# Mutating a nanobody against a bacterial DUF4865 domain-containing protein

Target, a bacterial DUF4865 domain-containing protein: MHAQIITYQLNDISQAEYLKQMVEPDAPILANVKGLISKVWLADKEKNAYGGFYLWESKTAMDEFMHSDLVKAVVSRPFVKNVSSADYEVNEKASLITRGLK

Starting nanobody, numbered sequentially along the chain: EVQLVESGGGVVQPGGSLRLSCAASGFTFSESAMYWYRQAAGIERELIASIYMDGRAEYVDSVKGRFTISRDNSENTMYLQMNSLRAEDTGLYYCTAKEILVSGGYFTVNDNYWGQGTLVTVSS

Structure prediction before any mutation:
């Protein structure tokens, strides 16, 4: 398993339009991404920080996603700025104990 | 050094046409999304058109059907053909770029590349 945090900022778009143009249409598409176990959508309006916590079946699945046309389309949106990605191996034993995995 | 240089602005009567150019250097143009913004006096800069690496274009409603964005990757140049111009189209027109580079399991997004603008004045 592999974990990933992607963050970005929003510029020149309202919260309502962000939800309508990005969150609502993209969530069903992401639900069907190969090897994605889960995504938790993150938001902090005061810090202008948005993104997601992704859990992947493997680093290979994450790498394929990161090279996809889907990701290129997302980061190309004019209101998406300062995209950052960090990824980690998962300590599966400890994560099961704390119910971070099922 | 990254450079974006807009040209083609000028004075034109209502109903007239102008063609803007944005010449780019210092980054990978073919791996970049490109955008036109405009700014009227006393108003915030607004996005008017986008063109992606694959040539797909998007427009805001106020210019749809009148403006055409295009790109020539061999010349590292983006264009904006503006037809049926109106007084409300008057403003300073900027181009901007977002470079998306993919290497290994990561991408890098280089943004905040802006030109100096070219002035478009629509007056009778």
């Amino acid at each position: 398993m592999h974990a990933q945090i992607i963050t970005y900022q929003l510029n020149d778009i309202s919260q309502a339009e962000y939800l309508k143009q990005m969150v609502e249409p993209d969530a069903p598409i992401l639900a069907n991404v190969k090897g994605l176990i889960s995504k938790v959508w993150l938001a902090d309006k005061e810090k202008n920080a948005y993104g997601g916590f992704y859990l992947w079946e493997s680093k290979t699945a994450m790498d394929e996603f990161m090279h996809s046309d889907l990701v290129k389309a997302v980061v190309s949106r004019p209101f998406v700025k300062n995209v950052s990605s960090a990824d980690y191996e998962v300590n599966e034993k400890a994560s099961l104990i704390t119910r971070g995995l099922k | 050094e990254v450079q974006l240089v807009e040209s083609g602005g000028g004075v034109v009567q209502p109903g007239g046409s102008l063609r803007l150019s944005c010449a780019a250097s210092g980054f990978t143009f073919s791996e970049s999304a490109m955008y036109w913004y405009r700014q009227a006096a006393g108003i915030e800069r607004e996005l008017i058109a986008s063109i992606y690496m694959d040539g797909r274009a998007e427009y805001v409603d106020s210019v749809k059907g009148r403006f055409t964005i295009s790109r020539d990757n061999s010349e590292n140049t983006m264009y904006l053909q503006m037809n049926s111009l109106r007084a409300e189209d008057t403003g300073l027109y900027y181009c901007t770029a977002k470079e998306i580079l993919v290497s290994g399991g990561y991408f890098t997004v280089n943004d905040n590349y802006w030109g100096q603008g070219t002035l478009v004045t629509v007056s009778s």

All structures and binding effects described here come from computation, not from experiment.

## 1. E31->R

The mutation E31->R, in the nanobody's CDR1 loop, lowers predicted affinity. The original glutamate only grazes target K72, and the arginine mutant cannot be placed reliably on the target. Putting a positive charge beside a lysine may turn a weak attraction into repulsion. The starting sequence remains the working design.

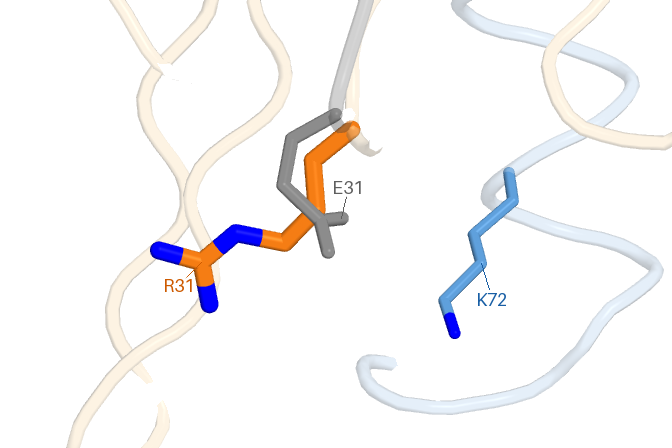
E31->R near target K72, with the old side chain in gray, the new one in orange and target residues in blue. Each close-up shows one of several predicted models, with close polar atoms joined by dashes; only those that persist from model to model count as bonds in the text.

## 2. A33->Y

With A33->Y, also in CDR1, computed binding goes down. Alanine sits just within reach of target S76, while tyrosine leaves the complex without a dependable structure. There is probably too little room here for a ring, and A33 stays.

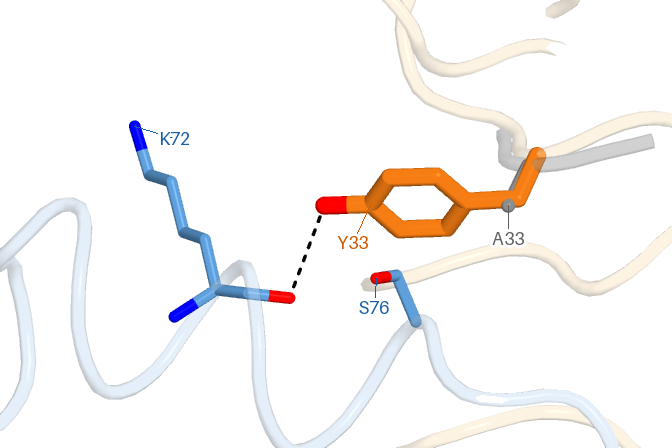
A33->Y beside target K72 and S76.

## 3. G104->S

G104->S, in CDR3, leaves predicted affinity about the same. Glycine brushes target H67, and serine touches target K59 and D63 just as lightly. Trading such marginal contacts seems to matter little, and the mutation is not kept.

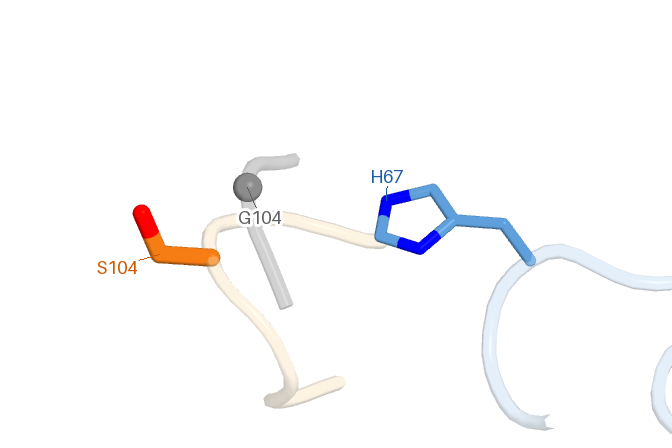
G104->S with target H67.

## 4. F107->S

The CDR3 mutation F107->S is predicted to impair binding. Phenylalanine rests on a hydrophobic patch formed by target M66, V71, V75 and V83, and the model finds no convincing fit for the mutant. Small, polar serine presumably cannot cover that surface, so the working design is unchanged.

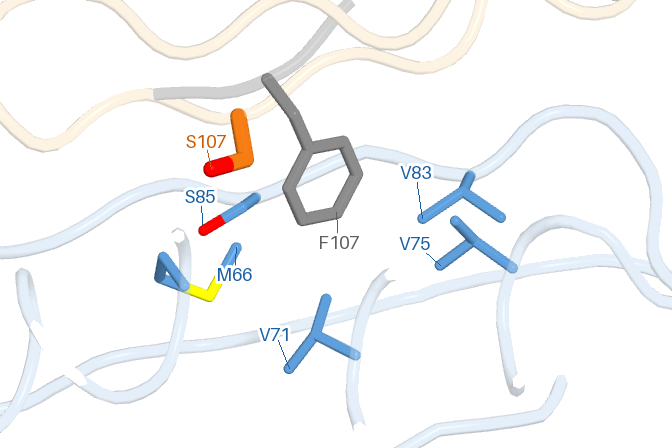
F107->S among target M66, V71, V75, V83 and S85.

## 5. I100->Q

Predicted affinity decreases with I100->Q in CDR3. Isoleucine lies against V75 and S76 on a target helix, whereas the glutamine mutant's placement is uncertain. Burying an amide costs it hydrogen bonds to water, which a valine side chain cannot replace. That may explain the loss, and I100 is retained.

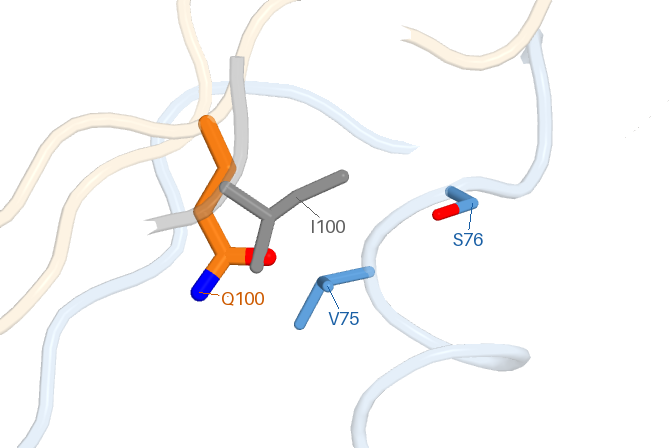
I100->Q against target V75 and S76.

## 6. F107->D

The F107->D mutant is less likely to bind, by the model, and is set aside. No trustworthy arrangement replaces the ring's packing against target M66, V71, V75 and V83. As with serine, a polar group seems ill suited to this patch, and a charge is especially costly to bury.

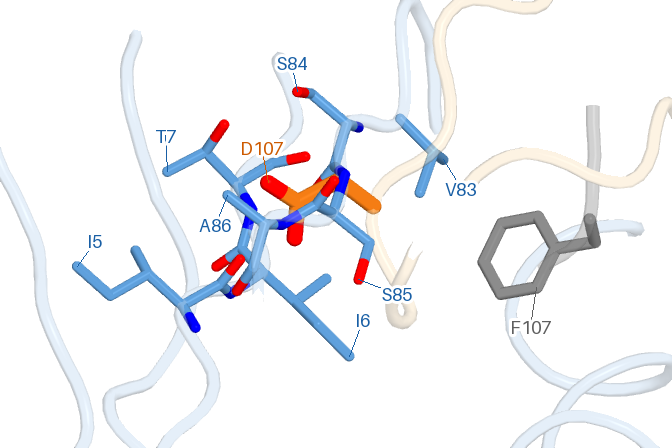
F107->D overlaid on the working design's pose, with target I5 to T7 and V83 to A86.

## 7. Y35->N

Computed binding falls with Y35->N in CDR1. Tyrosine does double duty, hydrogen bonding to the backbone of target S76 and leaning on target P78. The mutant has no well-defined binding mode. Asparagine can form hydrogen bonds, but it lacks the ring and is probably too short, so Y35 stays.

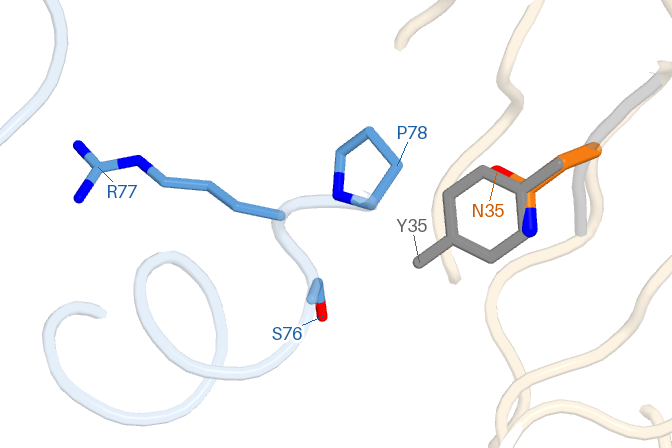
Y35->N superimposed on the working design's pose, near target S76, R77 and P78.

## 8. S50->R

In CDR2, S50->R reduces predicted affinity. Serine makes only glancing contact with target P78, and with arginine the model cannot settle on a complex. A long, charged side chain may crowd the spot where nanobody Y35 and framework L47 meet that proline. Serine is retained.

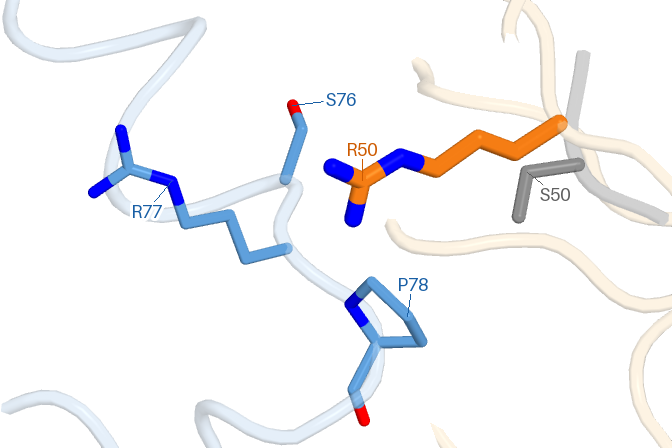
S50->R with target S76, R77 and P78.

## 9. Y35->W

Y35->W is predicted to weaken binding. Tyrosine's hydrogen bond to target S76 and its packing on P78 give way to an uncertain pose. Tryptophan is aromatic too, but it is bulkier and has no hydroxyl. Together with the asparagine mutant, this suggests that the site depends on tyrosine's particular shape and reach. The working design keeps Y35.

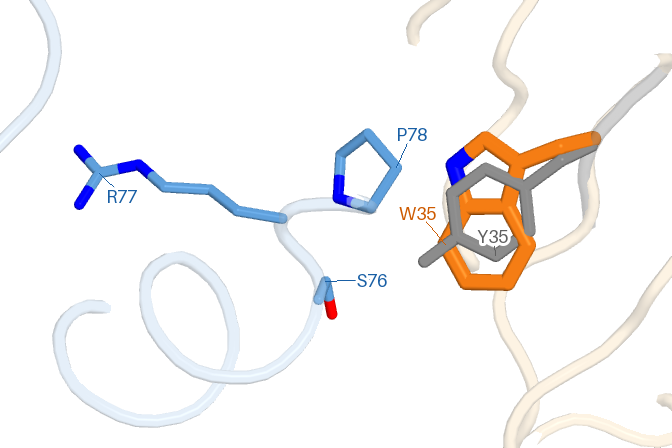
Y35->W laid onto the working design's pose, beside target S76, R77 and P78.

## 10. F107->L

With F107->L, computed binding goes up sharply, and this mutant becomes the working design. Phenylalanine contacts target M66, V71, V75 and V83, while leucine packs steadily only against M66, so the contacts alone do not explain the gain.

One reading fits serine, aspartate and leucine alike: the position needs a hydrophobic side chain, and a branched aliphatic one settles in more comfortably than a rigid ring. Touching more of the target need not mean fitting it better.

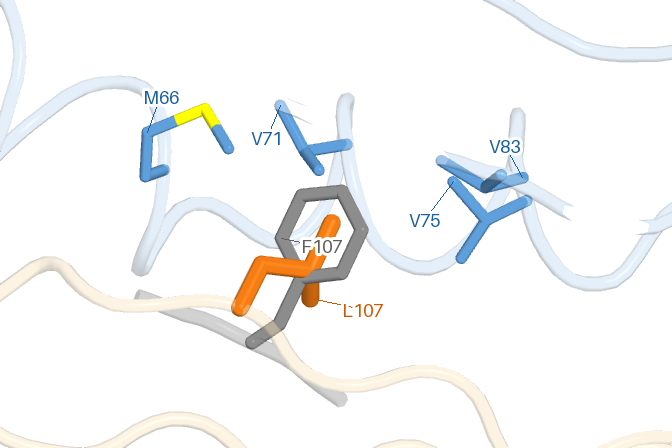
F107->L among target M66, V71, V75 and V83.

## 11. I100->L

I100->L lowers predicted affinity relative to the new working design. Isoleucine covers target V75 and S76, whereas leucine keeps V75 but exchanges S76 for K72. The side chains are isomers, so hydrophobicity alone appears insufficient. Isoleucine's branch next to the backbone, absent from both leucine and glutamine, may suit this helix, and I100 stays.

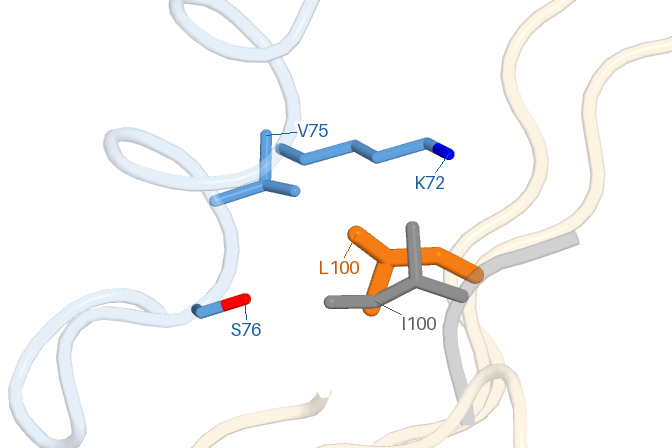
I100->L alongside target K72, V75 and S76.

## 12. D111->E

Predicted affinity increases with D111->E in CDR3, and the mutation joins L107 in the working design. Both acids lie against target K81 and hydrogen bond to the backbone of target N82. Elsewhere, nanobody V109 loses its packing on target V83. These contacts offer no clear reason for the gain, though glutamate's extra methylene may let it reach the same partners with less strain.

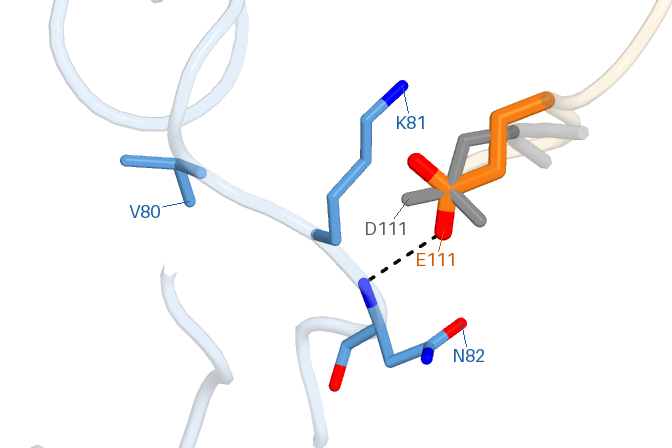
D111->E next to target V80, K81 and N82.

## 13. M53->L

Computed binding holds roughly steady with M53->L in CDR2. Methionine and leucine both merely skim target K72 and S76, which suggests that neither contributes much from the edge of the interface. The working design keeps methionine.

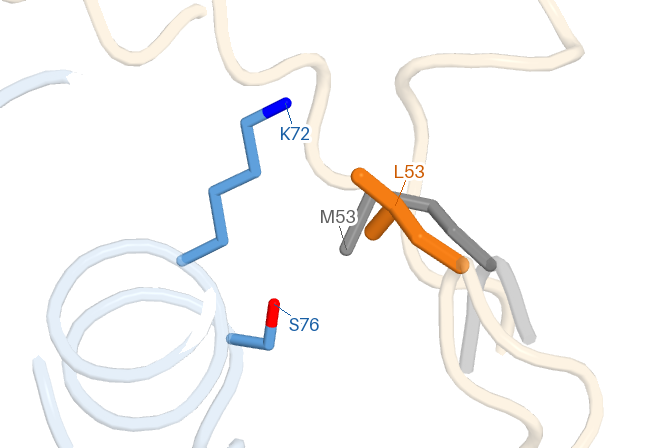
M53->L near target K72 and S76.

## 14. V102->F + E111->D

The CDR3 pair V102->F + E111->D is predicted to impair binding, and neither mutation is carried forward. Valine packs against target H67, and phenylalanine extends this to M66 and K72. Aspartate preserves the contacts with target K81 and N82, while nanobody A33 loses the packing against target S76 that it has in the working design.

Undoing the favorable change of mutant 12 plausibly accounts for some of the drop. Phenylalanine is not tested alone, so its own effect is unknown.

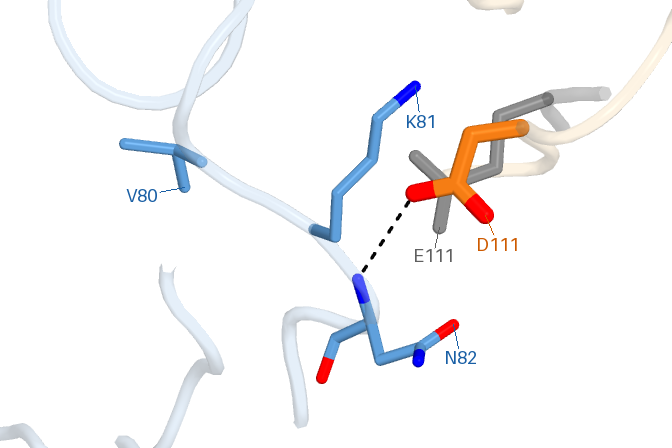
The E111->D mutation with target V80, K81 and N82.

## 15. Y52->N

Y52->N, in CDR2, makes little difference to predicted affinity. Tyrosine rests on target S76, which asparagine hardly reaches, and nanobody K98 gains packing against target V75. Either the ring contributes little or the new contact offsets its loss. The same substitution is thus tolerated better here than at nanobody position 35, although the working design retains Y52.

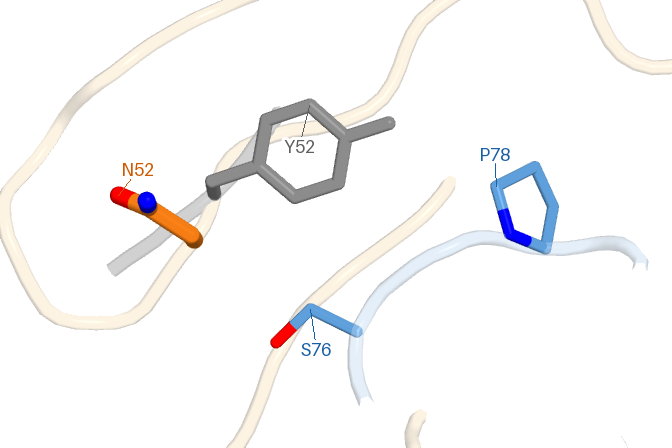
Y52->N beside target S76 and P78.

## 16. V109->Y

The CDR3 mutant V109->Y is far less likely to bind, by the model. Valine nestles against target V75, but tyrosine yields no credible bound arrangement. The large ring probably does not fit and may push neighboring CDR3 residues away from the target. V109 stays.

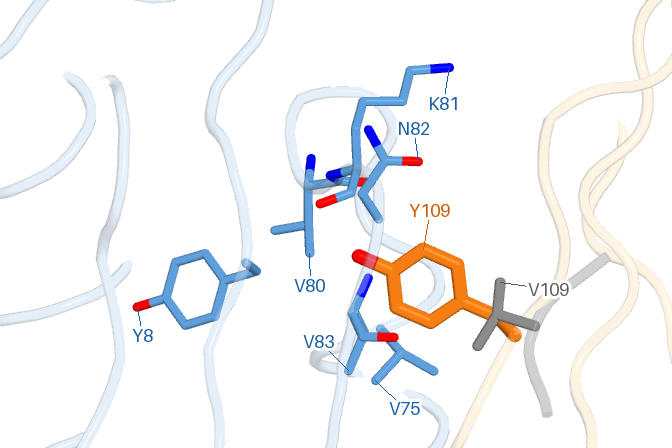
V109->Y overlaid on the working design's pose, with target Y8, V75 and V80 to V83.

## 17. G104->D + Y106->R

Together, the CDR3 mutations G104->D + Y106->R are predicted to improve binding, and both enter the working design. Aspartate keeps glycine's light contact with target D63 and H67 and also grazes K59. Nanobody Y106, which hydrogen bonds to target D87 in the starting design, has no steady partner by this stage, and arginine just reaches target S85 and D87.

Elsewhere, nanobody K98 gains packing on target V75, and L107 gains a backbone hydrogen bond to target S85. The new charges may complement target K59 and D87, or the loop may simply sit better. Neither mutation can be credited separately.

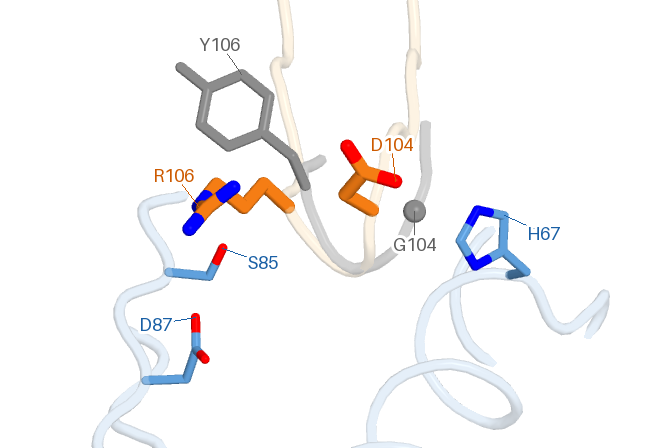
G104->D + Y106->R with target H67, S85 and D87.

## The final design and what the target wants

The best design overall carries G104->D + Y106->R + F107->L + D111->E. Its predicted binding is far better than that of the starting nanobody, and its interface is modelled with confidence.

Final sequence: EVQLVESGGGVVQPGGSLRLSCAASGFTFSESAMYWYRQAAGIERELIASIYMDGRAEYVDSVKGRFTISRDNSENTMYLQMNSLRAEDTGLYYCTAKEILVSDGRLTVNENYWGQGTLVTVSS

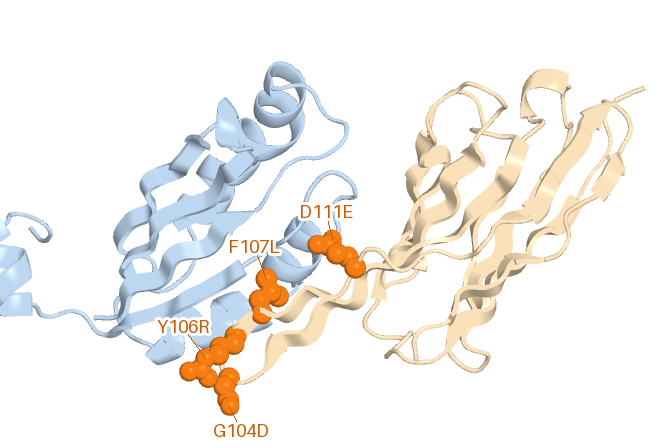
The whole final complex, with the target in pale blue, the nanobody in pale orange and side chains that differ from the start as orange spheres.

The predictions favor compact hydrophobic CDR3 side chains over target M66, V75 and V83: leucine at nanobody position 107, isoleucine at 100 and valine at 109. Nanobody V102 extends this packing to target H67.

Around target S76 and P78, they favor tyrosine at nanobody position 35, with small residues at 33 and 50. Nanobody L47 also lies on P78, and K98 hydrogen bonds to the backbone of target V75, R77 and V80, though neither is tested by mutation. Glutamate is preferred to aspartate at nanobody position 111, facing target K81 and N82, and nanobody D104 and R106 are favored as a pair. Positions 52 and 53 tolerate the substitutions tried.

In the nanobody, the predictions argue against polar side chains at 100 or 107, leucine at 100, bulky residues at 33, 50 or 109, arginine at 31, and asparagine or tryptophan in place of Y35.